Tuning a helical minibinder against an acyl carrier protein

The target is the acyl carrier protein of the Act minimal polyketide synthase, from actinomycetes: MPAQRLTIDDLRRILAEVAGEPDSIDATNGVDTELADLGYDSVAVLAAIGKIECDYGIKVDEEGLLTATTLSDVVNLVNRH

The starting design is a 76-residue minibinder: SPAERAAAEAKAKRYRLVAENDEKKLKELEKEIEEKKAEGDEKEAKKTEAKFARYQKQFLKIREVYLKMKAEIENQ

The target's site has a hydrophobic patch, made of Val43, Leu46, Leu65 and Leu66, alongside Ser42 and several acidic residues. The binder's first helix covers the leucines, while its second meets the target's Val43, Glu34, Asp37 and Asp41.

All structures and effects on binding here are a model's calculations, not measurements. Each mutant is built from and compared with the best binder so far, called the parent.

What happens on changing valine 18 to alanine and asparagine 21 to serine? Both binder residues rest on the target's Leu66, and the valine also meets its Leu46.

Prediction: The pair is disfavored, and the model finds no reliable placement for the binder. Shorter side chains may leave the leucines poorly covered, though neither substitution can be singled out.

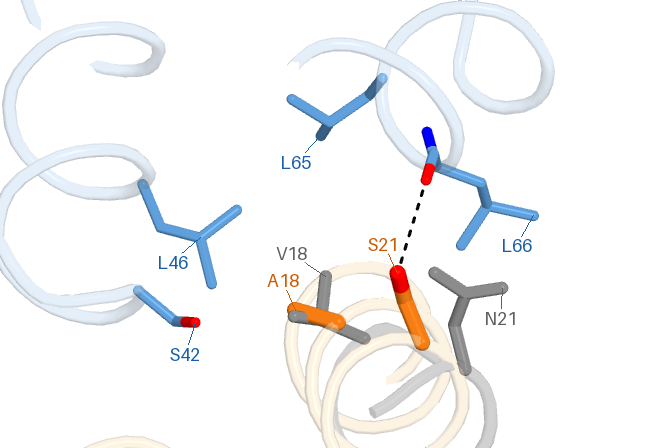
Valine 18 to alanine and asparagine 21 to serine, with old side chains gray, new ones orange, and target Ser42, Leu46, Leu65 and Leu66 blue. Dashes in these pictures mark polar contacts in a single prediction; the discussion ignores those that don't recur across predictions.

What about aspartate 22 to serine? The aspartate, on the first helix, hydrogen bonds to the target's Ser42.

Prediction: Computed affinity decreases, and the binding position becomes uncertain. Serine can also hydrogen bond, but may lack the reach or charge this spot needs.

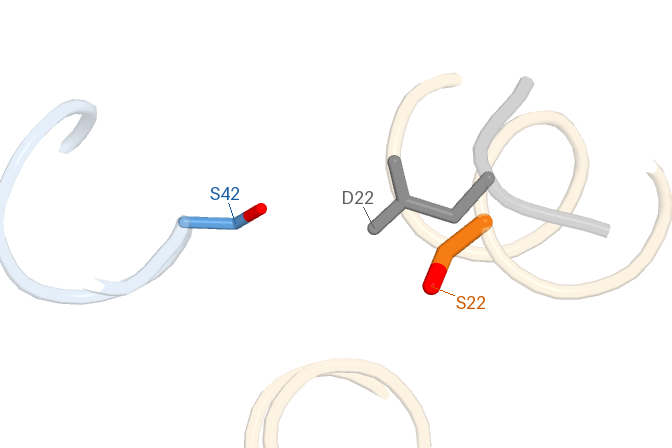
Aspartate 22 to serine, beside target Ser42.

How does leucine 17 to proline fare with tyrosine 55 to phenylalanine? The leucine grazes the target's Glu62 and Leu66, and the tyrosine has no lasting partner.

Prediction: The calculation disfavors this mutant and cannot place it confidently. Proline tends to disrupt helices, making it the likelier cause, but it is not tested alone.

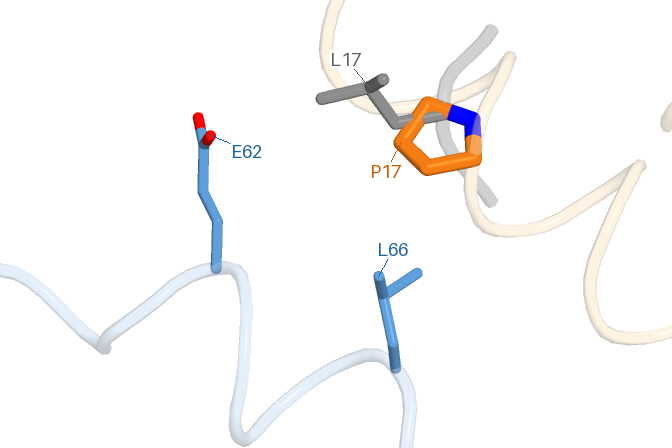
Leucine 17 to proline, with target Glu62 and Leu66.

What follows from lysine 51 to arginine plus lysine 61 to histidine? These second-helix lysines form salt bridges with the target's Glu34 and Asp41 respectively, and the latter also lies against its Val43.

Prediction: Modelled affinity increases, and both substitutions pass into the new parent. Binder Arg51 holds no steady contact, while His61 hydrogen bonds to target Asp41 and stays on Val43, now joined by binder Val65. A snugger fit around that target valine may explain the gain, though the credit cannot be divided.

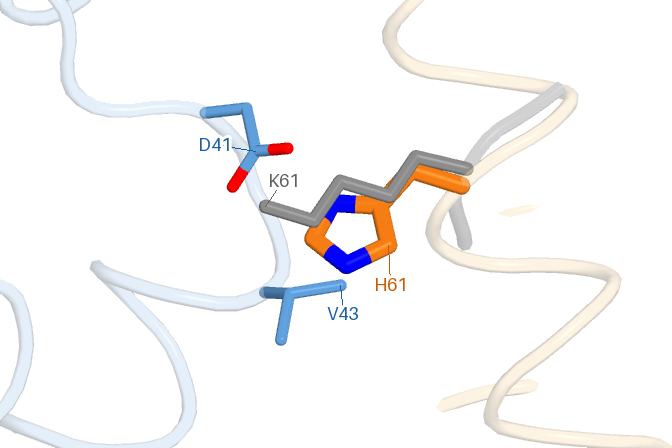
Lysine 61 to histidine, with target Asp41 and Val43.

What does tyrosine 15 to tryptophan do? The tyrosine sits against the target's Leu46.

Prediction: Expected affinity decreases sharply. No dependable complex emerges, suggesting that the larger double ring does not fit here.

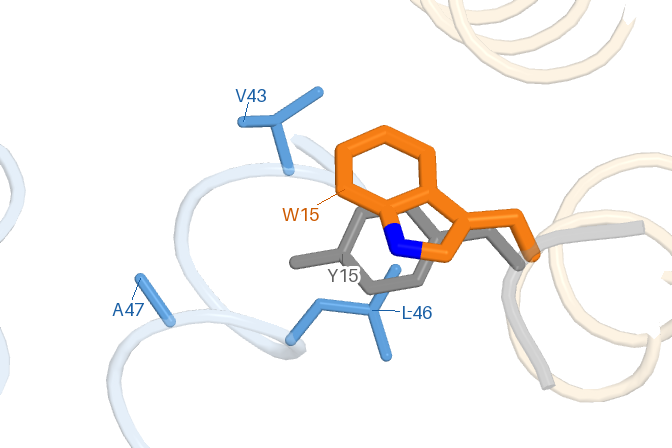
Tyrosine 15 to tryptophan, with target Val43, Leu46 and Ala47.

And asparagine 21 to leucine? The polar asparagine leans on the target's Leu66.

Prediction: Computed affinity is about the same, so the parent stays. Leucine keeps that contact, but binder Val18 loses its own with the same residue. Elsewhere, binder Lys13 and Arg51 gain salt bridges to target Glu62 and Asp37, and binder Tyr55 hydrogen bonds to target Glu34. The gains and loss may offset each other.

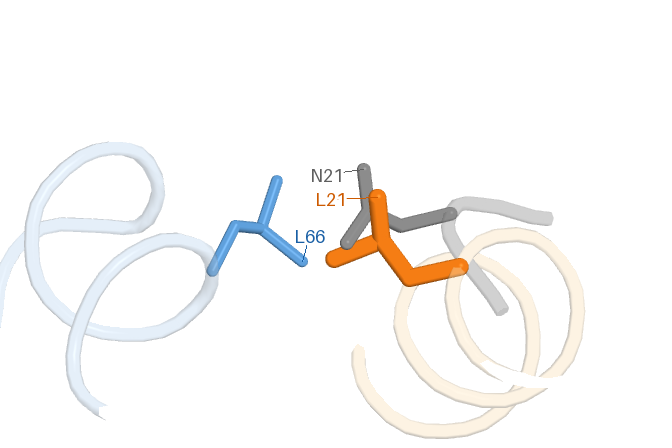
Asparagine 21 to leucine, beside target Leu66.

What comes of leucine 17 to phenylalanine with aspartate 22 to glutamate? In this parent, the leucine contacts the target's Glu62 and the aspartate just brushes its Ser42.

Prediction: The calculation shows no clear preference, and the parent is kept. The binder docks differently, with its Phe17 lacking a steady partner and its Glu22 against target Val43. That shift makes either substitution hard to interpret.

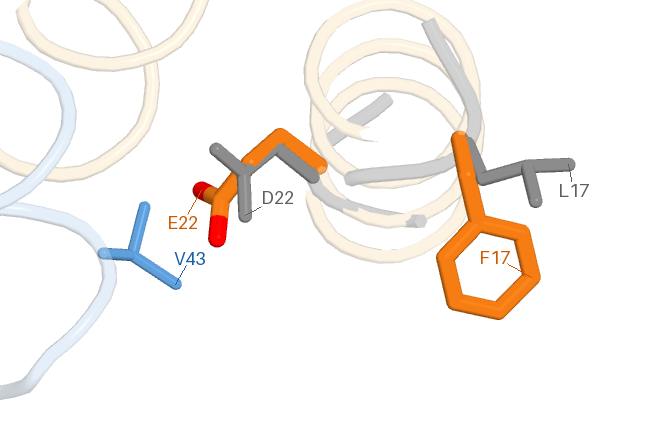
Leucine 17 to phenylalanine and aspartate 22 to glutamate, with target Val43 and the old binder overlaid on the new pose.

How does the interface respond to changing asparagine 21 to glutamate? This puts a charge where the amide meets the target's Leu66.

Prediction: Modelled affinity decreases. The binder shifts, and the glutamate finds no stable contact. A carboxylate probably suits this hydrophobic neighbor less well than neutral asparagine or leucine does.

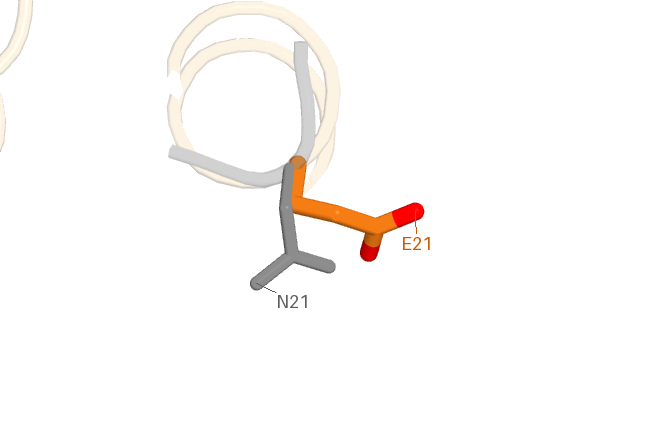
Asparagine 21 to glutamate, with the old binder overlaid on the new pose.

What about valine 18 to tyrosine? The valine touches the target's Leu46 and Leu66.

Prediction: Tyrosine is disfavored by the calculation. It keeps both contacts, adds target Ser42 and Leu65, and hydrogen bonds to the latter's backbone. Target Glu62 trades its contact with binder Leu17 for a salt bridge to binder Arg14. The added contacts do not explain the decline, though the long ring may be awkward to accommodate.

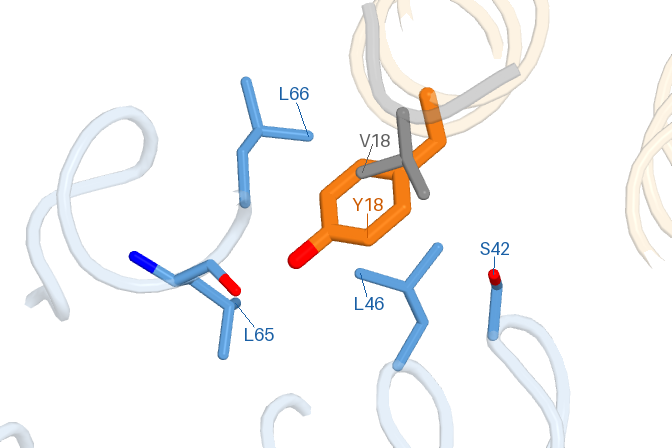
Valine 18 to tyrosine, with target Ser42, Leu46, Leu65 and Leu66.

What is the effect of a charge reversal, glutamate 20 to lysine? This first-helix glutamate has no regular partner on the target.

Prediction: Expected affinity hardly moves, and the substitution is not kept. Lysine finds no partner either, which probably explains the indifference, although binder Arg14 now sits near the target's like-charged Lys59.

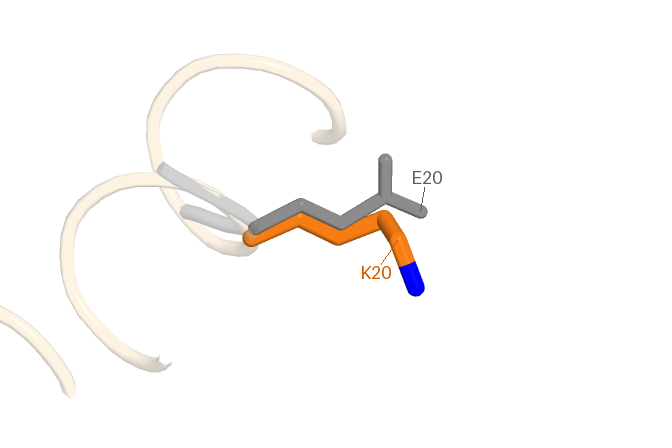
Glutamate 20 to lysine, with no target residue near enough to draw.

How does valine 18 to leucine compare? It adds one carbon to the side chain facing the target's Leu46 and Leu66.

Prediction: Computed affinity decreases. Leucine retains both contacts and binder Tyr15 reaches target Val43, but binder Arg14 comes off target Leu46. The differently branched side chain may crowd its neighbor.

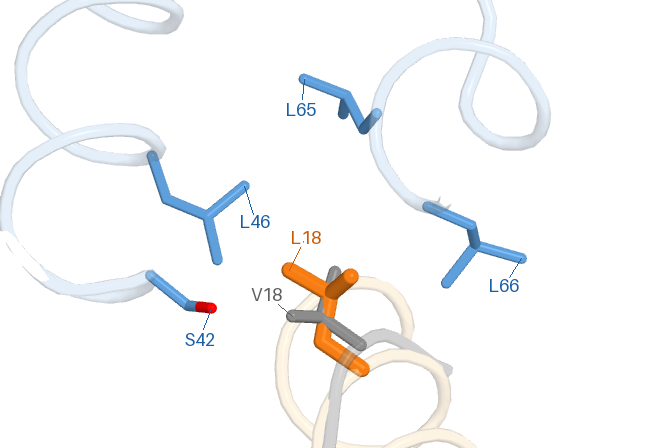
Valine 18 to leucine, with target Ser42, Leu46, Leu65 and Leu66.

What happens with arginine 14 to serine? The arginine lies along the target's Leu46 and Leu65, forms a salt bridge with its Glu53, and hydrogen bonds to its Val60 backbone.

Prediction: The mutant is disfavored. Serine only skims target Leu46, and presumably cannot replace either arginine's long nonpolar stem or its charged tip.

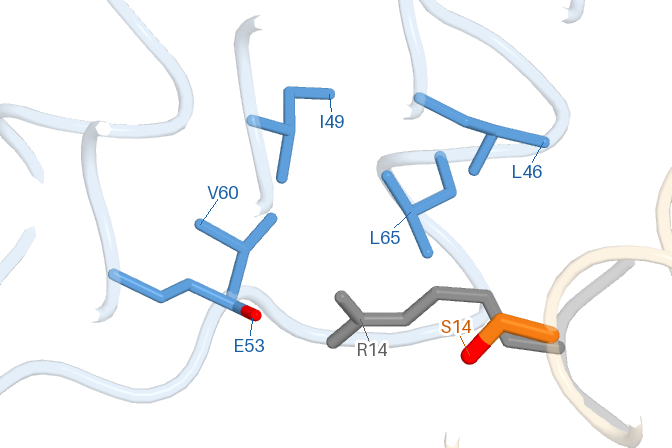
Arginine 14 to serine, with target Leu46, Ile49, Glu53, Val60 and Leu65.

And valine 18 to histidine? A polar ring replaces the small hydrophobic group on the target's Leu46 and Leu66.

Prediction: Modelled affinity increases, making this the parent. Histidine touches all three target leucines and hydrogen bonds to target Glu62. Binder Arg14 gains a salt bridge to that glutamate while losing its backbone hydrogen bond, binder Leu17 loses its packing, and binder Gln58 bonds to target Ser42. A compact, flat ring may cover the patch more comfortably than tyrosine or leucine.

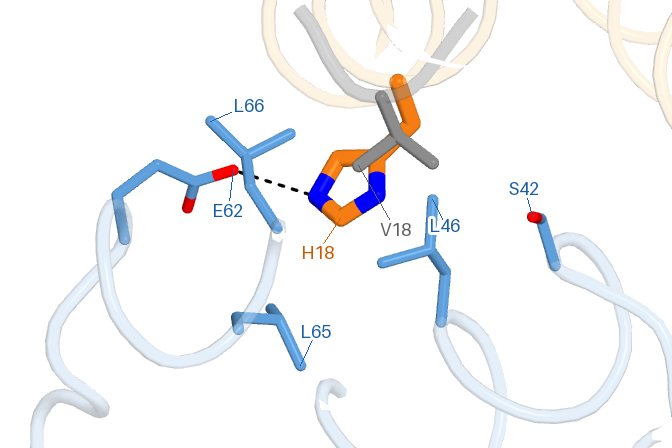
Valine 18 to histidine, with target Ser42, Leu46, Glu62, Leu65 and Leu66.

What results from tyrosine 15 to alanine? The tyrosine's one steady partner is still the target's Leu46.

Prediction: The calculation strongly disfavors alanine and yields no trustworthy binding arrangement. With tryptophan also faring badly, the position seems to need something close to tyrosine's size and shape.

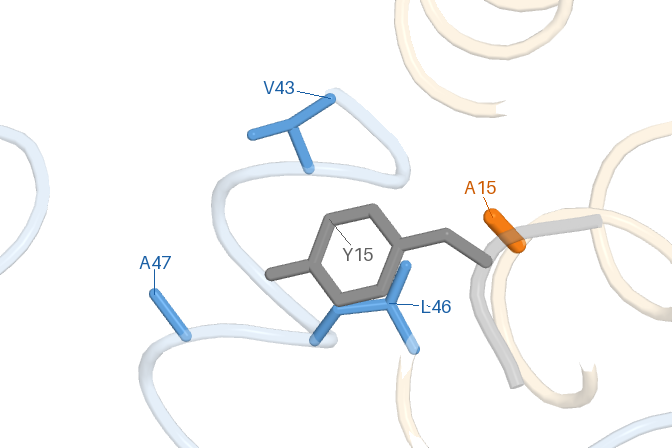
Tyrosine 15 to alanine, with target Val43, Leu46 and Ala47.

What does tyrosine 55 to arginine do? This second-helix tyrosine makes no consistent contact with the target.

Prediction: Computed affinity increases greatly, and the mutant becomes the parent. Arginine forms salt bridges with target Glu34 and Asp37 and rests on target Ala36. Binder Arg51 also pairs with that glutamate, and binder Gln58 moves from target Ser42 to Ala36. A long, positive side chain likely complements this acidic cluster as tyrosine could not.

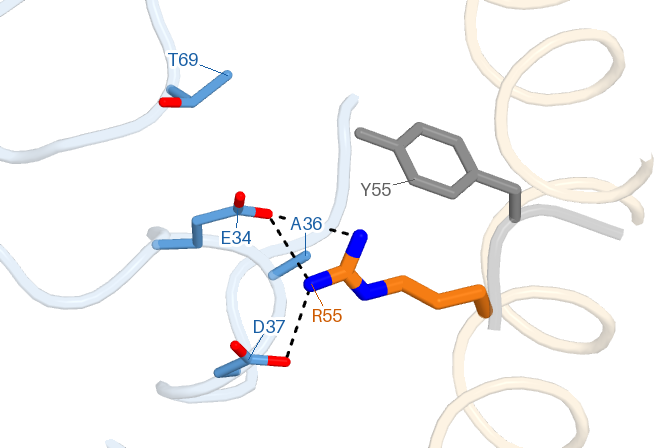
Tyrosine 55 to arginine, with target Glu34, Ala36, Asp37 and Thr69.

How do arginine 14 to glutamine and leucine 17 to phenylalanine fare together? The arginine now touches the target's Leu46 and bridges its Glu53 and Glu62, close to its Lys59. The leucine grazes target Leu66.

Prediction: Expected affinity decreases steeply, and the model cannot settle on a complex. Lost salt bridges are a plausible cause, given the earlier serine result, but phenylalanine may contribute.

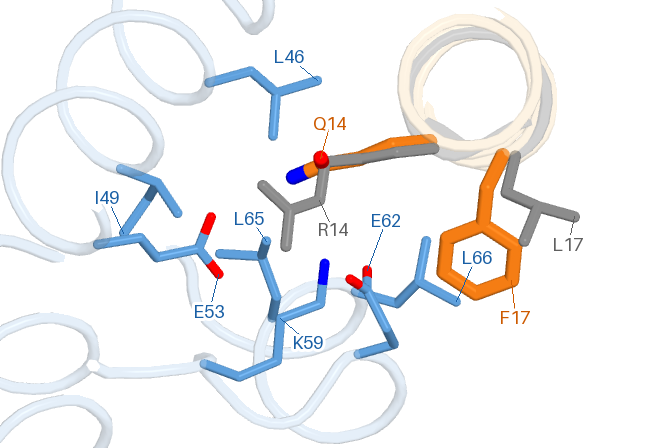
Arginine 14 to glutamine and leucine 17 to phenylalanine, overlaid on the parent's pose, with target residues including Leu46, Glu53, Glu62 and Leu66.

What about histidine 18 to glutamate? The histidine spans the target's Leu46, Leu65 and Leu66.

Prediction: Glutamate is heavily disfavored, leaving the binder without a convincing position. Burying a negative charge among leucines, near the target's Glu62, is probably costly.

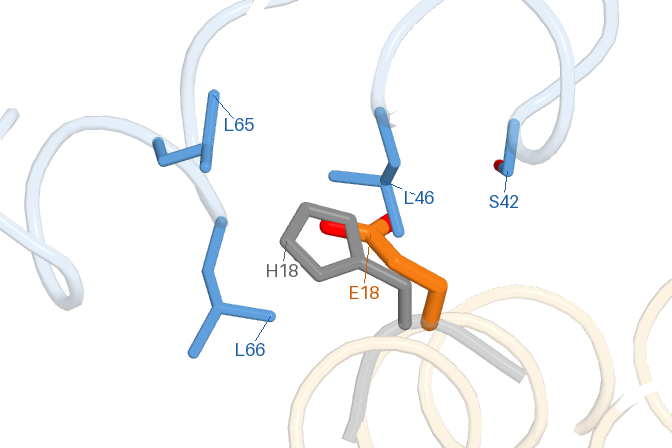
Histidine 18 to glutamate, overlaid on the parent's pose, with target Ser42, Leu46, Leu65 and Leu66.

What follows from aspartate 22 to arginine? In this parent the aspartate hydrogen bonds to the target's Ser42.

Prediction: There is a large decrease in modelled affinity. Arginine still bonds to that serine, but binder Asn21 loses its hydrogen bond to the target's Leu66 backbone. That small change hardly accounts for the drop, so bulk or reversed charge may matter too.

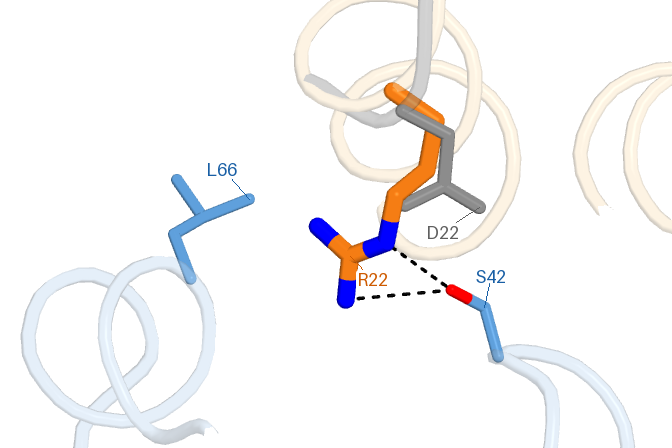
Aspartate 22 to arginine, with target Ser42 and Leu66.

The best design combines valine 18 to histidine, lysine 51 to arginine, tyrosine 55 to arginine and lysine 61 to histidine. The calculation favors it far above the start and models its interface confidently.

Its sequence is: SPAERAAAEAKAKRYRLHAENDEKKLKELEKEIEEKKAEGDEKEAKKTEARFARRQKQFLHIREVYLKMKAEIENQ

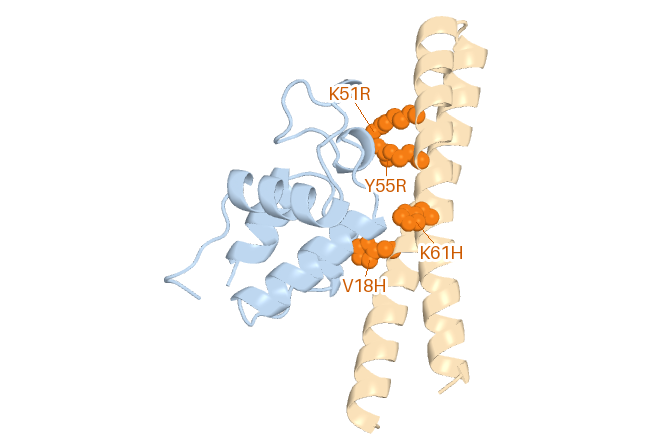
The final complex, with the target pale blue, the binder pale orange and side chains that differ from the start as orange spheres.

Against this target, the predictions favor a carefully sized cover for the leucine patch. On the binder's first helix, that means a long, positive Arg14 that also reaches nearby glutamates, a tyrosine-sized ring at 15 and a compact histidine at 18. Position 21 accepts neutral asparagine or leucine, and Asp22 suits the target's Ser42.

On the second helix, they favor positive charge facing the target's acidic residues, most clearly binder Arg55 against target Glu34 and Asp37, accompanied by binder Arg51 and Arg54. Binder Gln58 and His61 supply hydrogen bonds, while His61, Ile62 and Val65 gather around the target's Val43.

The calculations argue against shortening binder position 14, greatly resizing 15, placing glutamate at 18 or 21, using serine or arginine at 22, and probably putting proline in the first helix. Leucine and tyrosine at 18 are also disfavored, so neither extra hydrophobicity nor extra contacts guarantee higher predicted affinity.